Design review of a nanobody against an HMA domain-containing protein

The target was an HMA domain-containing protein from Mycoplasmatota, possibly a single domain of it.

Target sequence: MPIVYMKLAGINCAGCLTTIESAVYRVGVTHFEYDVAEEKVKIVFEPENVSLDEIIETIHIAGFDTYVTEIIEYKQESDL

Starting nanobody (VHH), numbered sequentially along the chain: EVQLVESGGGLVQAGGSLRLSCVASGIIIHYHRLAWYRQPPGNERDWVATILLKRIEYADSVKGRFTVSRDNAKNTLYLQMNSLEPEDTATYYCWDAGIRIWGQGTLVTVSS

Predicted complex (target, then binder):
């Protein structure tokens, strides 16, 4: 299964991670994990269920910006 | 390290066109919210346009004249500026909201 690692901008409140976690699971993400020491999110997903674009979009709709640091076993979305 | 480098600015007559480029390194621009801003001489930076994934928004003052596009293979954001007017004279900046960095800017001068 593909894995995306990212840092998130705009996290400045209690419950921000809970909001993000709920948002990504709502669109069908398989696993969400936050590494406090690295300040990074790990997201595991099935491409048949949800695209990386949809994951990024739901995080932005929740009010947070993303900084994708690594993608494992996933092809980038095509150009516009 | 993450860098944004603008280019393509220059002197152009009113009614003319220019295409600006913002080449990114250290990020995958497809997944980032990127924006164009401009700073007219002696003024503050004004928002021009924003792109995220497939969504593009424009300031009212540039709608219909300016077009944002992205080439993910070249990791480059573009601003196509048509029907340029003297009030479009400014330094144009690329901005990444996720990491909150600016490019160094590229100067556009529109002569009447």
């Amino acid at each position: 299964m593909p894995i995306v690692y990212m840092k998130l901008a705009g996290i400045n409140c209690a419950g921000c991670l809970t909001t993000i976690e709920s948002a990504v699971y709502r669109v069908g993400v398989t696993h969400f994990e936050y590494d406090v020491a690295e300040e990074k999110v790990k997201i595991v997903f099935e491409p048949e269920n949800v695209s990386l674009d949809e994951i990024i979009e739901t995080i932005h709709i929740a009010g947070f910006d993303t900084y994708v640091t690594e993608i494992i076993e996933y092809k980038q979305e095509s150009d516009l | 390290e993450v860098q944004l480098v603008e280019s393509g600015g220059g002197l152009v007559q009113a009614g003319g066109s220019l295409r600006l480029s913002c080449v990114a390194s250290g990020i995958i621009i497809h997944y980032h919210r990127l924006a164009w801003y401009r700073q007219p001489p002696g003024n503050e930076r004004d928002w021009v346009a924003t792109i995220l994934l497939k969504r593009i928004e424009y300031a009212d003052s540039v709608k219909g004249r300016f077009t944002v596009s992205r080439d993910n293979a070249k990791n480059t954001l573009y601003l196509q500026m048509n029907s340029l007017e003297p009030e479009d004279t400014a330094t144009y900046y690329c901005w990444d909201a996720g990491i909150r960095i600016w490019g160094q800017g590229t100067l556009v001068t529109v002569s009447s």

All structures here were modeled, and every effect on binding is a prediction drawn from them, not a measurement.

The first round introduced G26F/H30Y into the binder's CDR1, and the predicted interaction with the target strengthened. H30 had hydrogen bonded to target D53 and rested against target E77. Y30 kept the bond and packed against D53 instead, while position 26 only grazed target Y67 before and after. The tyrosine's fit may have helped, but neither swap was tested alone. This variant became the template.

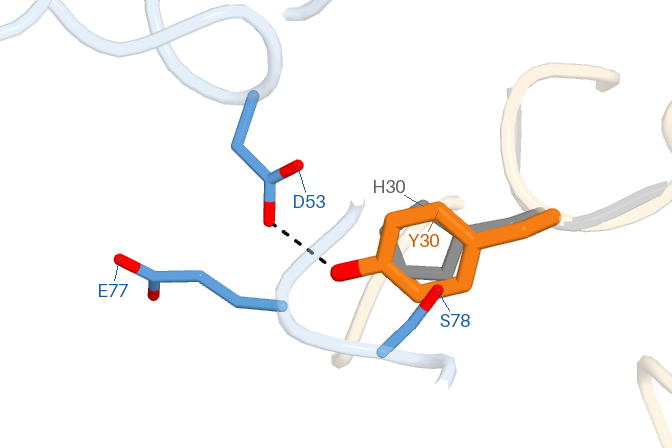
H30Y with target D53, E77 and S78, showing the old side chain in gray, the new one in orange and target residues in blue. Each close-up shows one of several predicted models, with close polar atoms joined by dashes; some don't hold up in repeat predictions, and the text doesn't count them.

With Y30L/L52Q/A97R, one swap in each CDR, binding was predicted to be far poorer. In the template, binder Y30 bonded to target D53, binder L52 lay against target H60, and binder A97 against target D65. The variant could not be placed reliably. Leucine cannot supply the tyrosine's hydrogen bond, but any of the swaps could have been responsible.

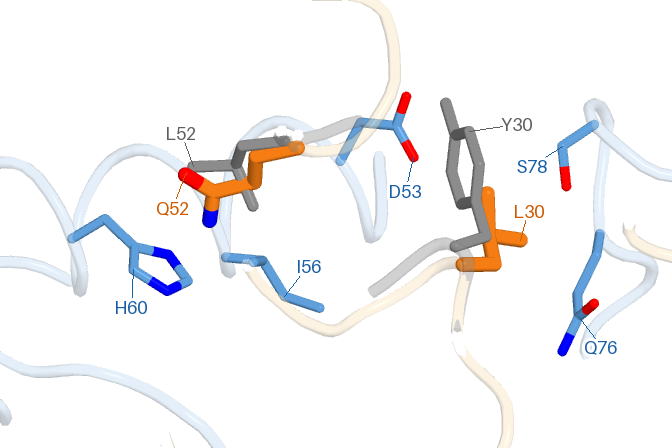
Y30L/L52Q overlaid on the template's pose, with target D53, I56, H60, Q76 and S78.

After L53A in CDR2, the binder showed a large loss in predicted affinity relative to the template. Binder L53 had spanned D53, I56 and E57 on a target helix. Alanine only brushed D53, and the binder shifted position, suggesting that the leucine's nonpolar bulk helped seat it.

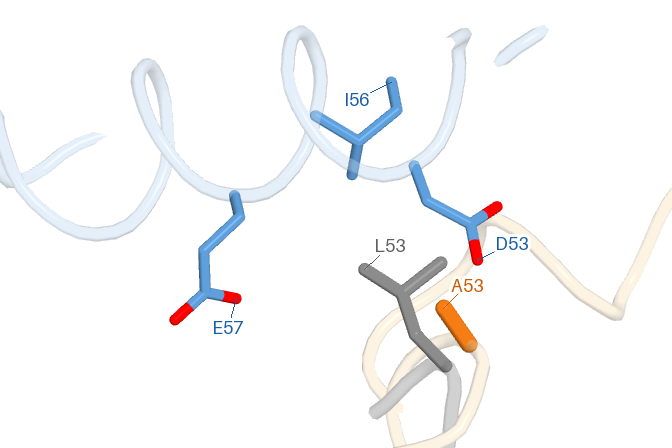
L53A with target D53, I56 and E57.

Once F26W/I28V/Y31H was introduced into CDR1, the modeled interaction weakened. Binder W26 lost the faint contact with target Y67, and V28 no longer reached target I71 as I28 had. Binder H31 retained the tyrosine's packing on target L52, I56 and V68 and its backbone hydrogen bond to T66, but lost I71 and Q76. Reduced coverage of this largely hydrophobic patch was a plausible cause, though the swaps were not separated.

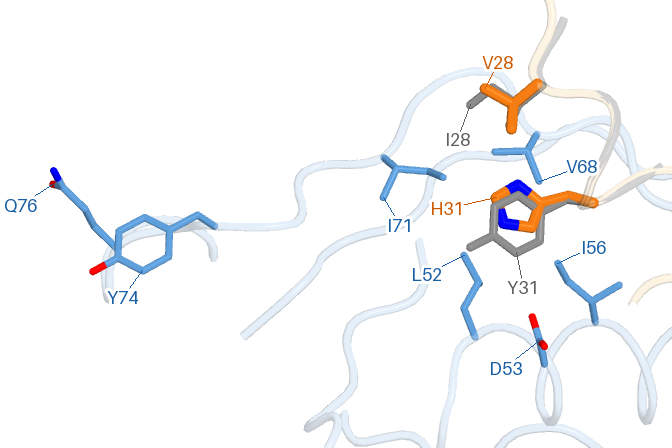
Y31H/I28V with target L52, D53, I56, V68, I71, Y74 and Q76.

With L53N, binding was expected to be much poorer. The binder leucine's contacts with target D53, I56 and E57 gave way to a complex with no dependable arrangement. Asparagine is close to leucine in size but polar, so hydrophobic character seemed to matter here as well as bulk.

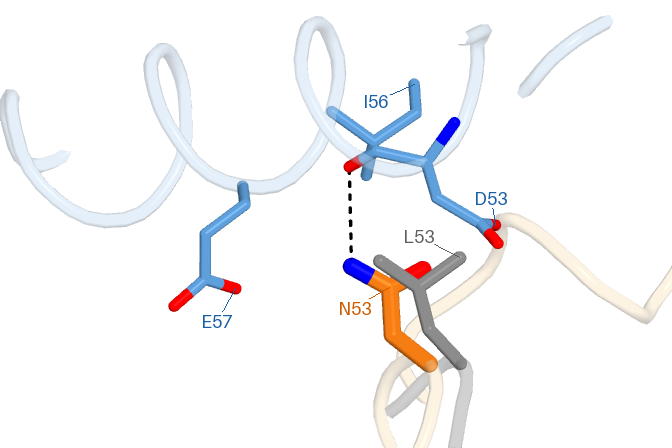
L53N with target D53, I56 and E57.

After H32L in CDR1, predicted affinity fell far below the template's. Binder H32 had packed against Y67 and hydrogen bonded to the backbone of V68, both on a target strand. Leucine has no side-chain group to make that bond, which may explain why no convincing complex emerged.

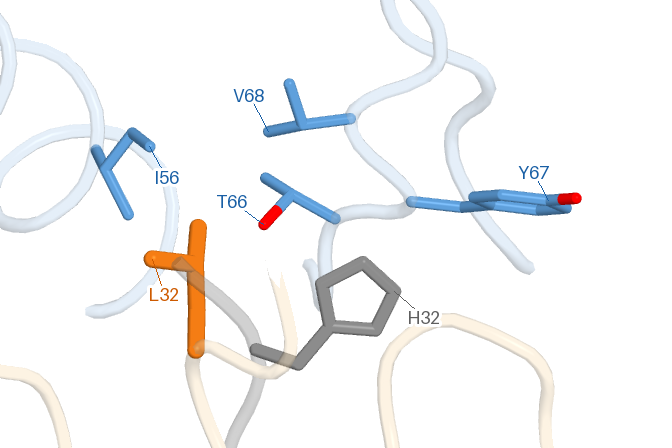
H32L superimposed on the template's pose, with target I56, T66, Y67 and V68.

Once I99A was introduced into CDR3, the computed interaction strengthened. Binder residue 99 packed against target Y67 as either isoleucine or alanine, so the contacts did not explain the gain. A smaller side chain may simply have fitted more easily beside the ring. The template now carried G26F/H30Y/I99A.

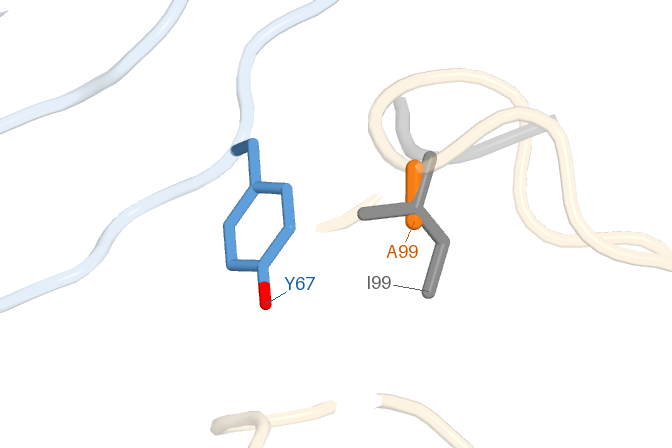
I99A with target Y67.

With R33Y in CDR1, binding was predicted to be poorer. Binder R33 had rested on target H60 and formed a salt bridge with target D65. Tyrosine preserved the H60 contact but, being uncharged, gave up the bridge. Binder I28 gained packing against target I71, apparently too little to compensate.

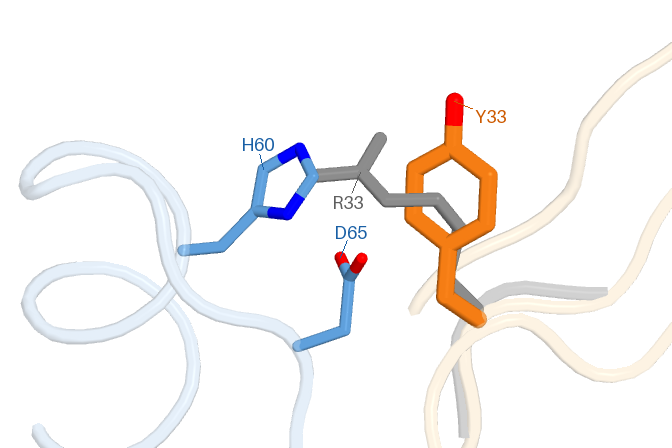
R33Y with target H60 and D65.

After G98R in CDR3, the binder showed a steep loss in modeled affinity. Binder G98 had lightly touched target A9, D65, T66 and Y67, whereas the arginine variant had no reliable placement. Despite the nearby acidic D65, there may have been no room for a side chain, or the loop may have needed glycine's backbone freedom.

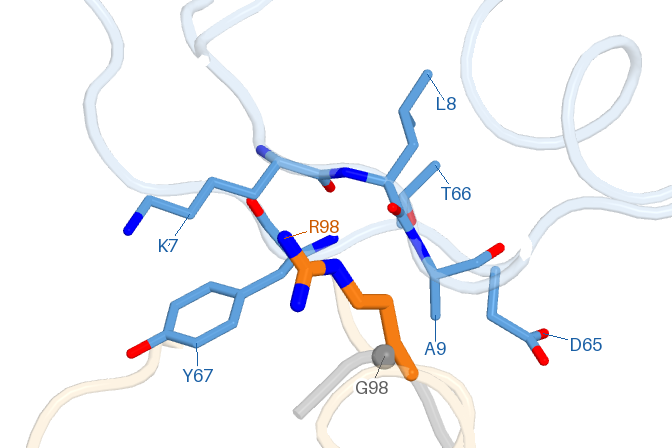
G98R overlaid on the template's pose, with target K7, L8, A9, D65, T66 and Y67.

Once R33G was introduced, the predicted interaction weakened. Glycine kept neither the arginine's packing on target H60 nor its salt bridge to D65. Binder Y31 also lost its backbone bond to target T66 and its packing on Q76. Both R33Y and R33G had removed the positive charge, pointing to the salt bridge as this position's main contribution.

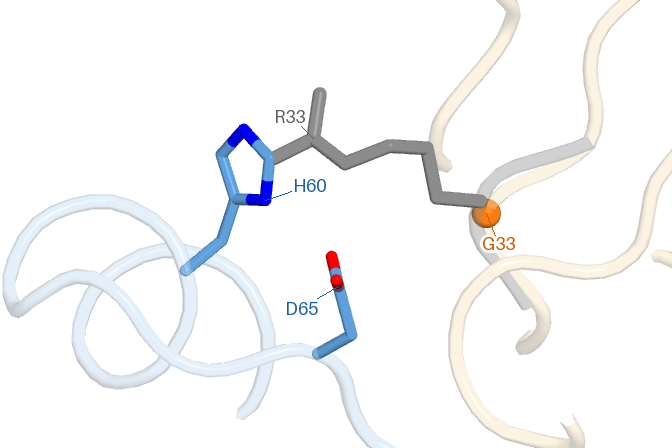
R33G with target H60 and D65.

With Y31L/G98D, binding was expected to be far poorer. Binder Y31 had covered target L52, I56, V68, I71 and Q76, with hydrogen bonds to T66 and Q76, and binder G98 had sat beside target D65. The variant found no trustworthy binding position. Leucine removed a broad ring and aspartate put a negative charge near another, so either could have done the damage.

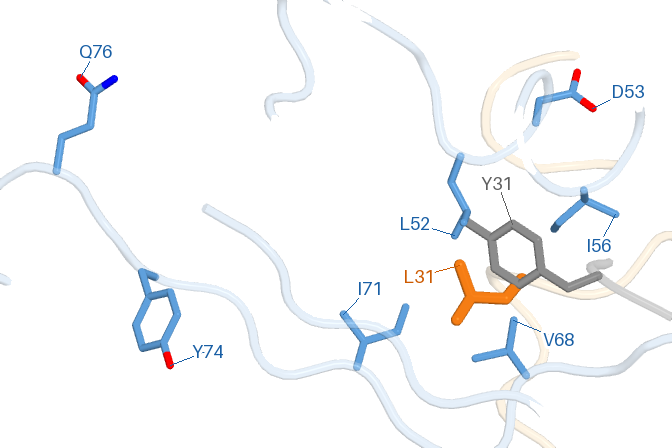
Y31L with target L52, D53, I56, V68, I71, Y74 and Q76.

After H32Y, predicted affinity dropped sharply from the template's. The binder histidine had lain against target Y67 and bonded to the V68 backbone, but with tyrosine the complex could not be modeled with confidence. Taken with H32L, this suggested that neither hydrophobicity nor an aromatic ring sufficed, and that the site needed histidine's compact shape and well-placed nitrogen.

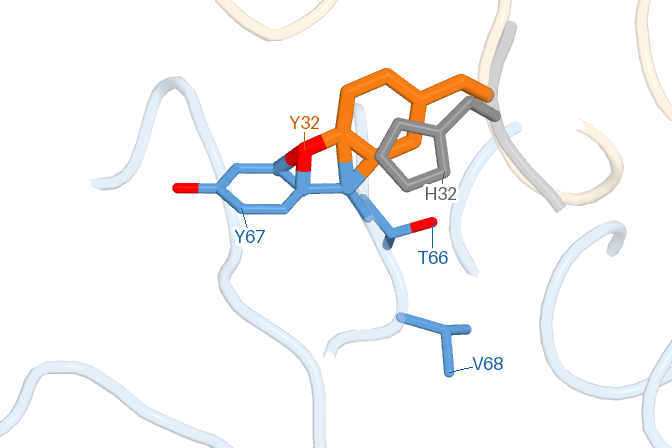
H32Y with target T66, Y67 and V68.

Once L52P/K54R was introduced into CDR2, the modeled interaction weakened greatly. Binder L52 had packed on target H60, while binder K54 had only skimmed target D53. No credible arrangement remained. Proline could have distorted the loop that presents binder L53, although its effect could not be separated from the arginine's.

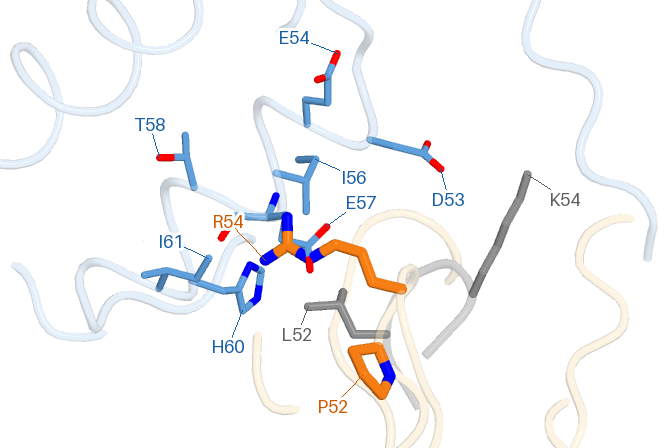
L52P/K54R superimposed on the template's pose, with target D53, E54, I56, E57, T58, H60 and I61.

With Y31W/R33K/L34I in CDR1, binding was predicted to be better. Binder W31 retained the tyrosine's packing on target L52, I56, V68 and I71 and added D53, while giving up the Q76 contacts and the backbone bond to T66. Binder K33 preserved both the H60 contact and the D65 salt bridge, and binder residue 34 had no lasting target contact in either form. The broader indole ring may have suited the hydrophobic patch, but no swap could be credited alone. All three joined the template.

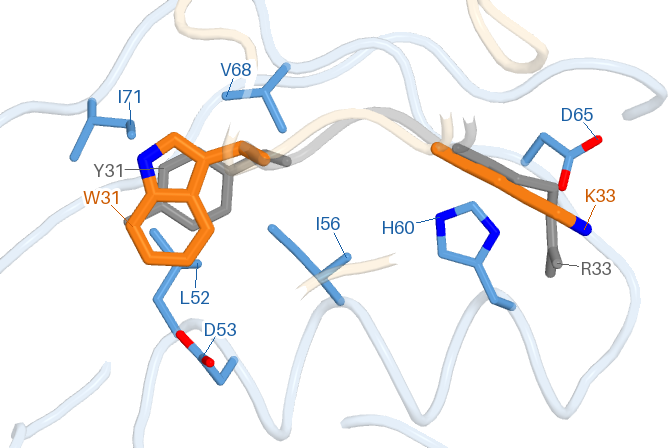
Y31W/R33K with target L52, D53, I56, H60, D65, V68 and I71.

After Y30L/L52T/R100K, the binder showed a large loss in computed affinity. In the template, binder Y30 engaged target D53, binder L52 met target H60, and binder R100 in CDR3 lay against target A9. The variant's placement was too uncertain to read contacts from. As in the second round, Y30L came with a replacement of binder L52, leaving their separate costs unknown.

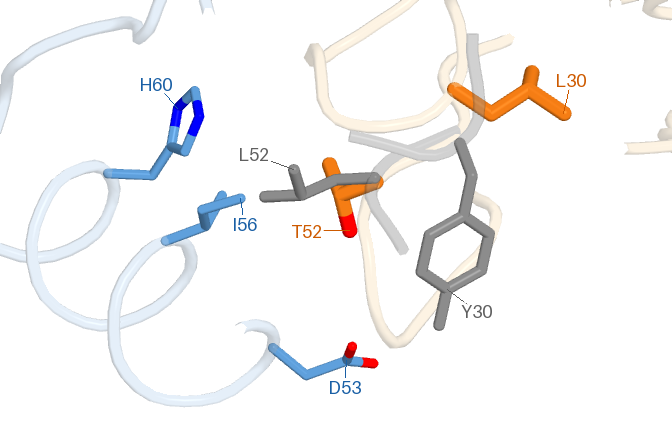
Y30L/L52T overlaid on the template's pose, with target D53, I56 and H60.

Once W31M was introduced, the predicted interaction became much weaker. Binder M31 still reached target L52, I56 and V68 and picked up Q76, but lost the tryptophan's contacts with D53 and I71. This lone swap suggested that a flexible hydrophobic chain could not replace a large, rigid ring, in keeping with the earlier histidine and leucine variants.

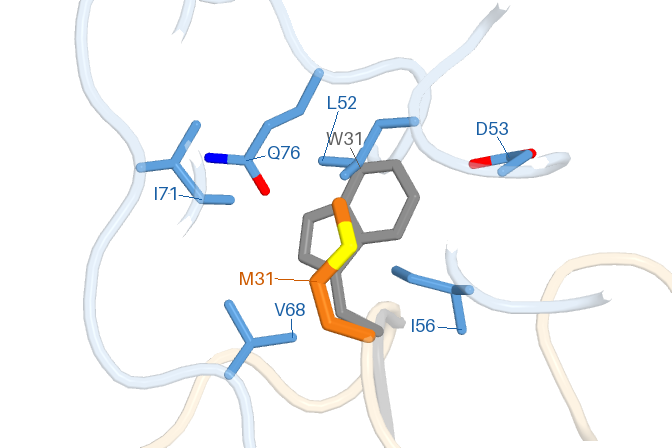
W31M with target L52, D53, I56, V68, I71 and Q76.

With L53T, binding was expected to be poorer. Binder T53 still packed on target D53 and made a hydrogen bond to E57, but lost the leucine's packing on I56 and E57. The loss was milder than with alanine or asparagine, perhaps because threonine offered both a methyl group and that bond. All three results implied a preference for leucine's nonpolar reach.

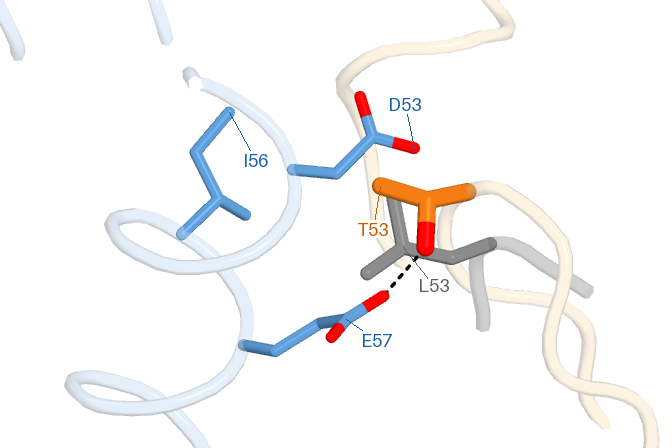
L53T with target D53, I56 and E57.

The best design overall was therefore the template from round 14, carrying G26F/H30Y/Y31W/R33K/L34I/I99A. Its interface was modeled with confidence, and it was predicted to bind far better than the starting nanobody.

Final sequence: EVQLVESGGGLVQAGGSLRLSCVASFIIIYWHKIAWYRQPPGNERDWVATILLKRIEYADSVKGRFTVSRDNAKNTLYLQMNSLEPEDTATYYCWDAGARIWGQGTLVTVSS

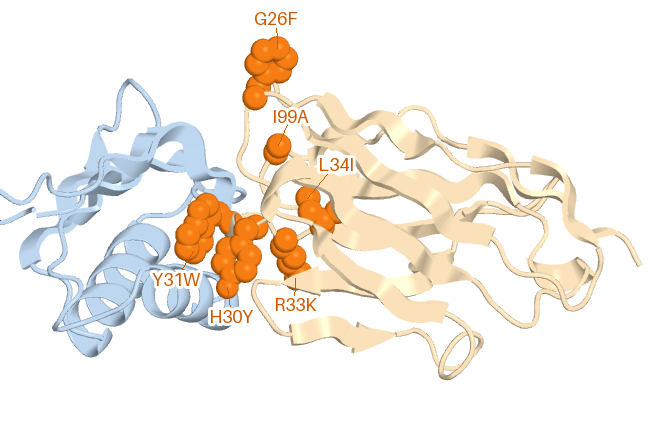
The final complex, with the target in pale blue, the binder in pale orange and side chains that differ from the start as orange spheres.

For this target, the predictions favored an interface led by CDR1. They favored a large aromatic residue at binder position 31, tryptophan in the best design, over target L52, I56, V68 and I71. They called for histidine at 32, to meet target Y67 and the V68 backbone, and lysine or arginine at 33, to pair with target D65. Tyrosine at 30 against target D53 and leucine at 52 against target H60 looked worth keeping, though neither was tested alone. Binder position 53 did best with leucine across the target helix, and CDR3 with small residues, glycine at 98 and alanine at 99, beside target Y67.

The predictions argued against smaller or nonaromatic side chains at binder position 31, leucine or tyrosine at 32, loss of charge at 33, short or polar residues at 53, and bulky or charged residues at 98.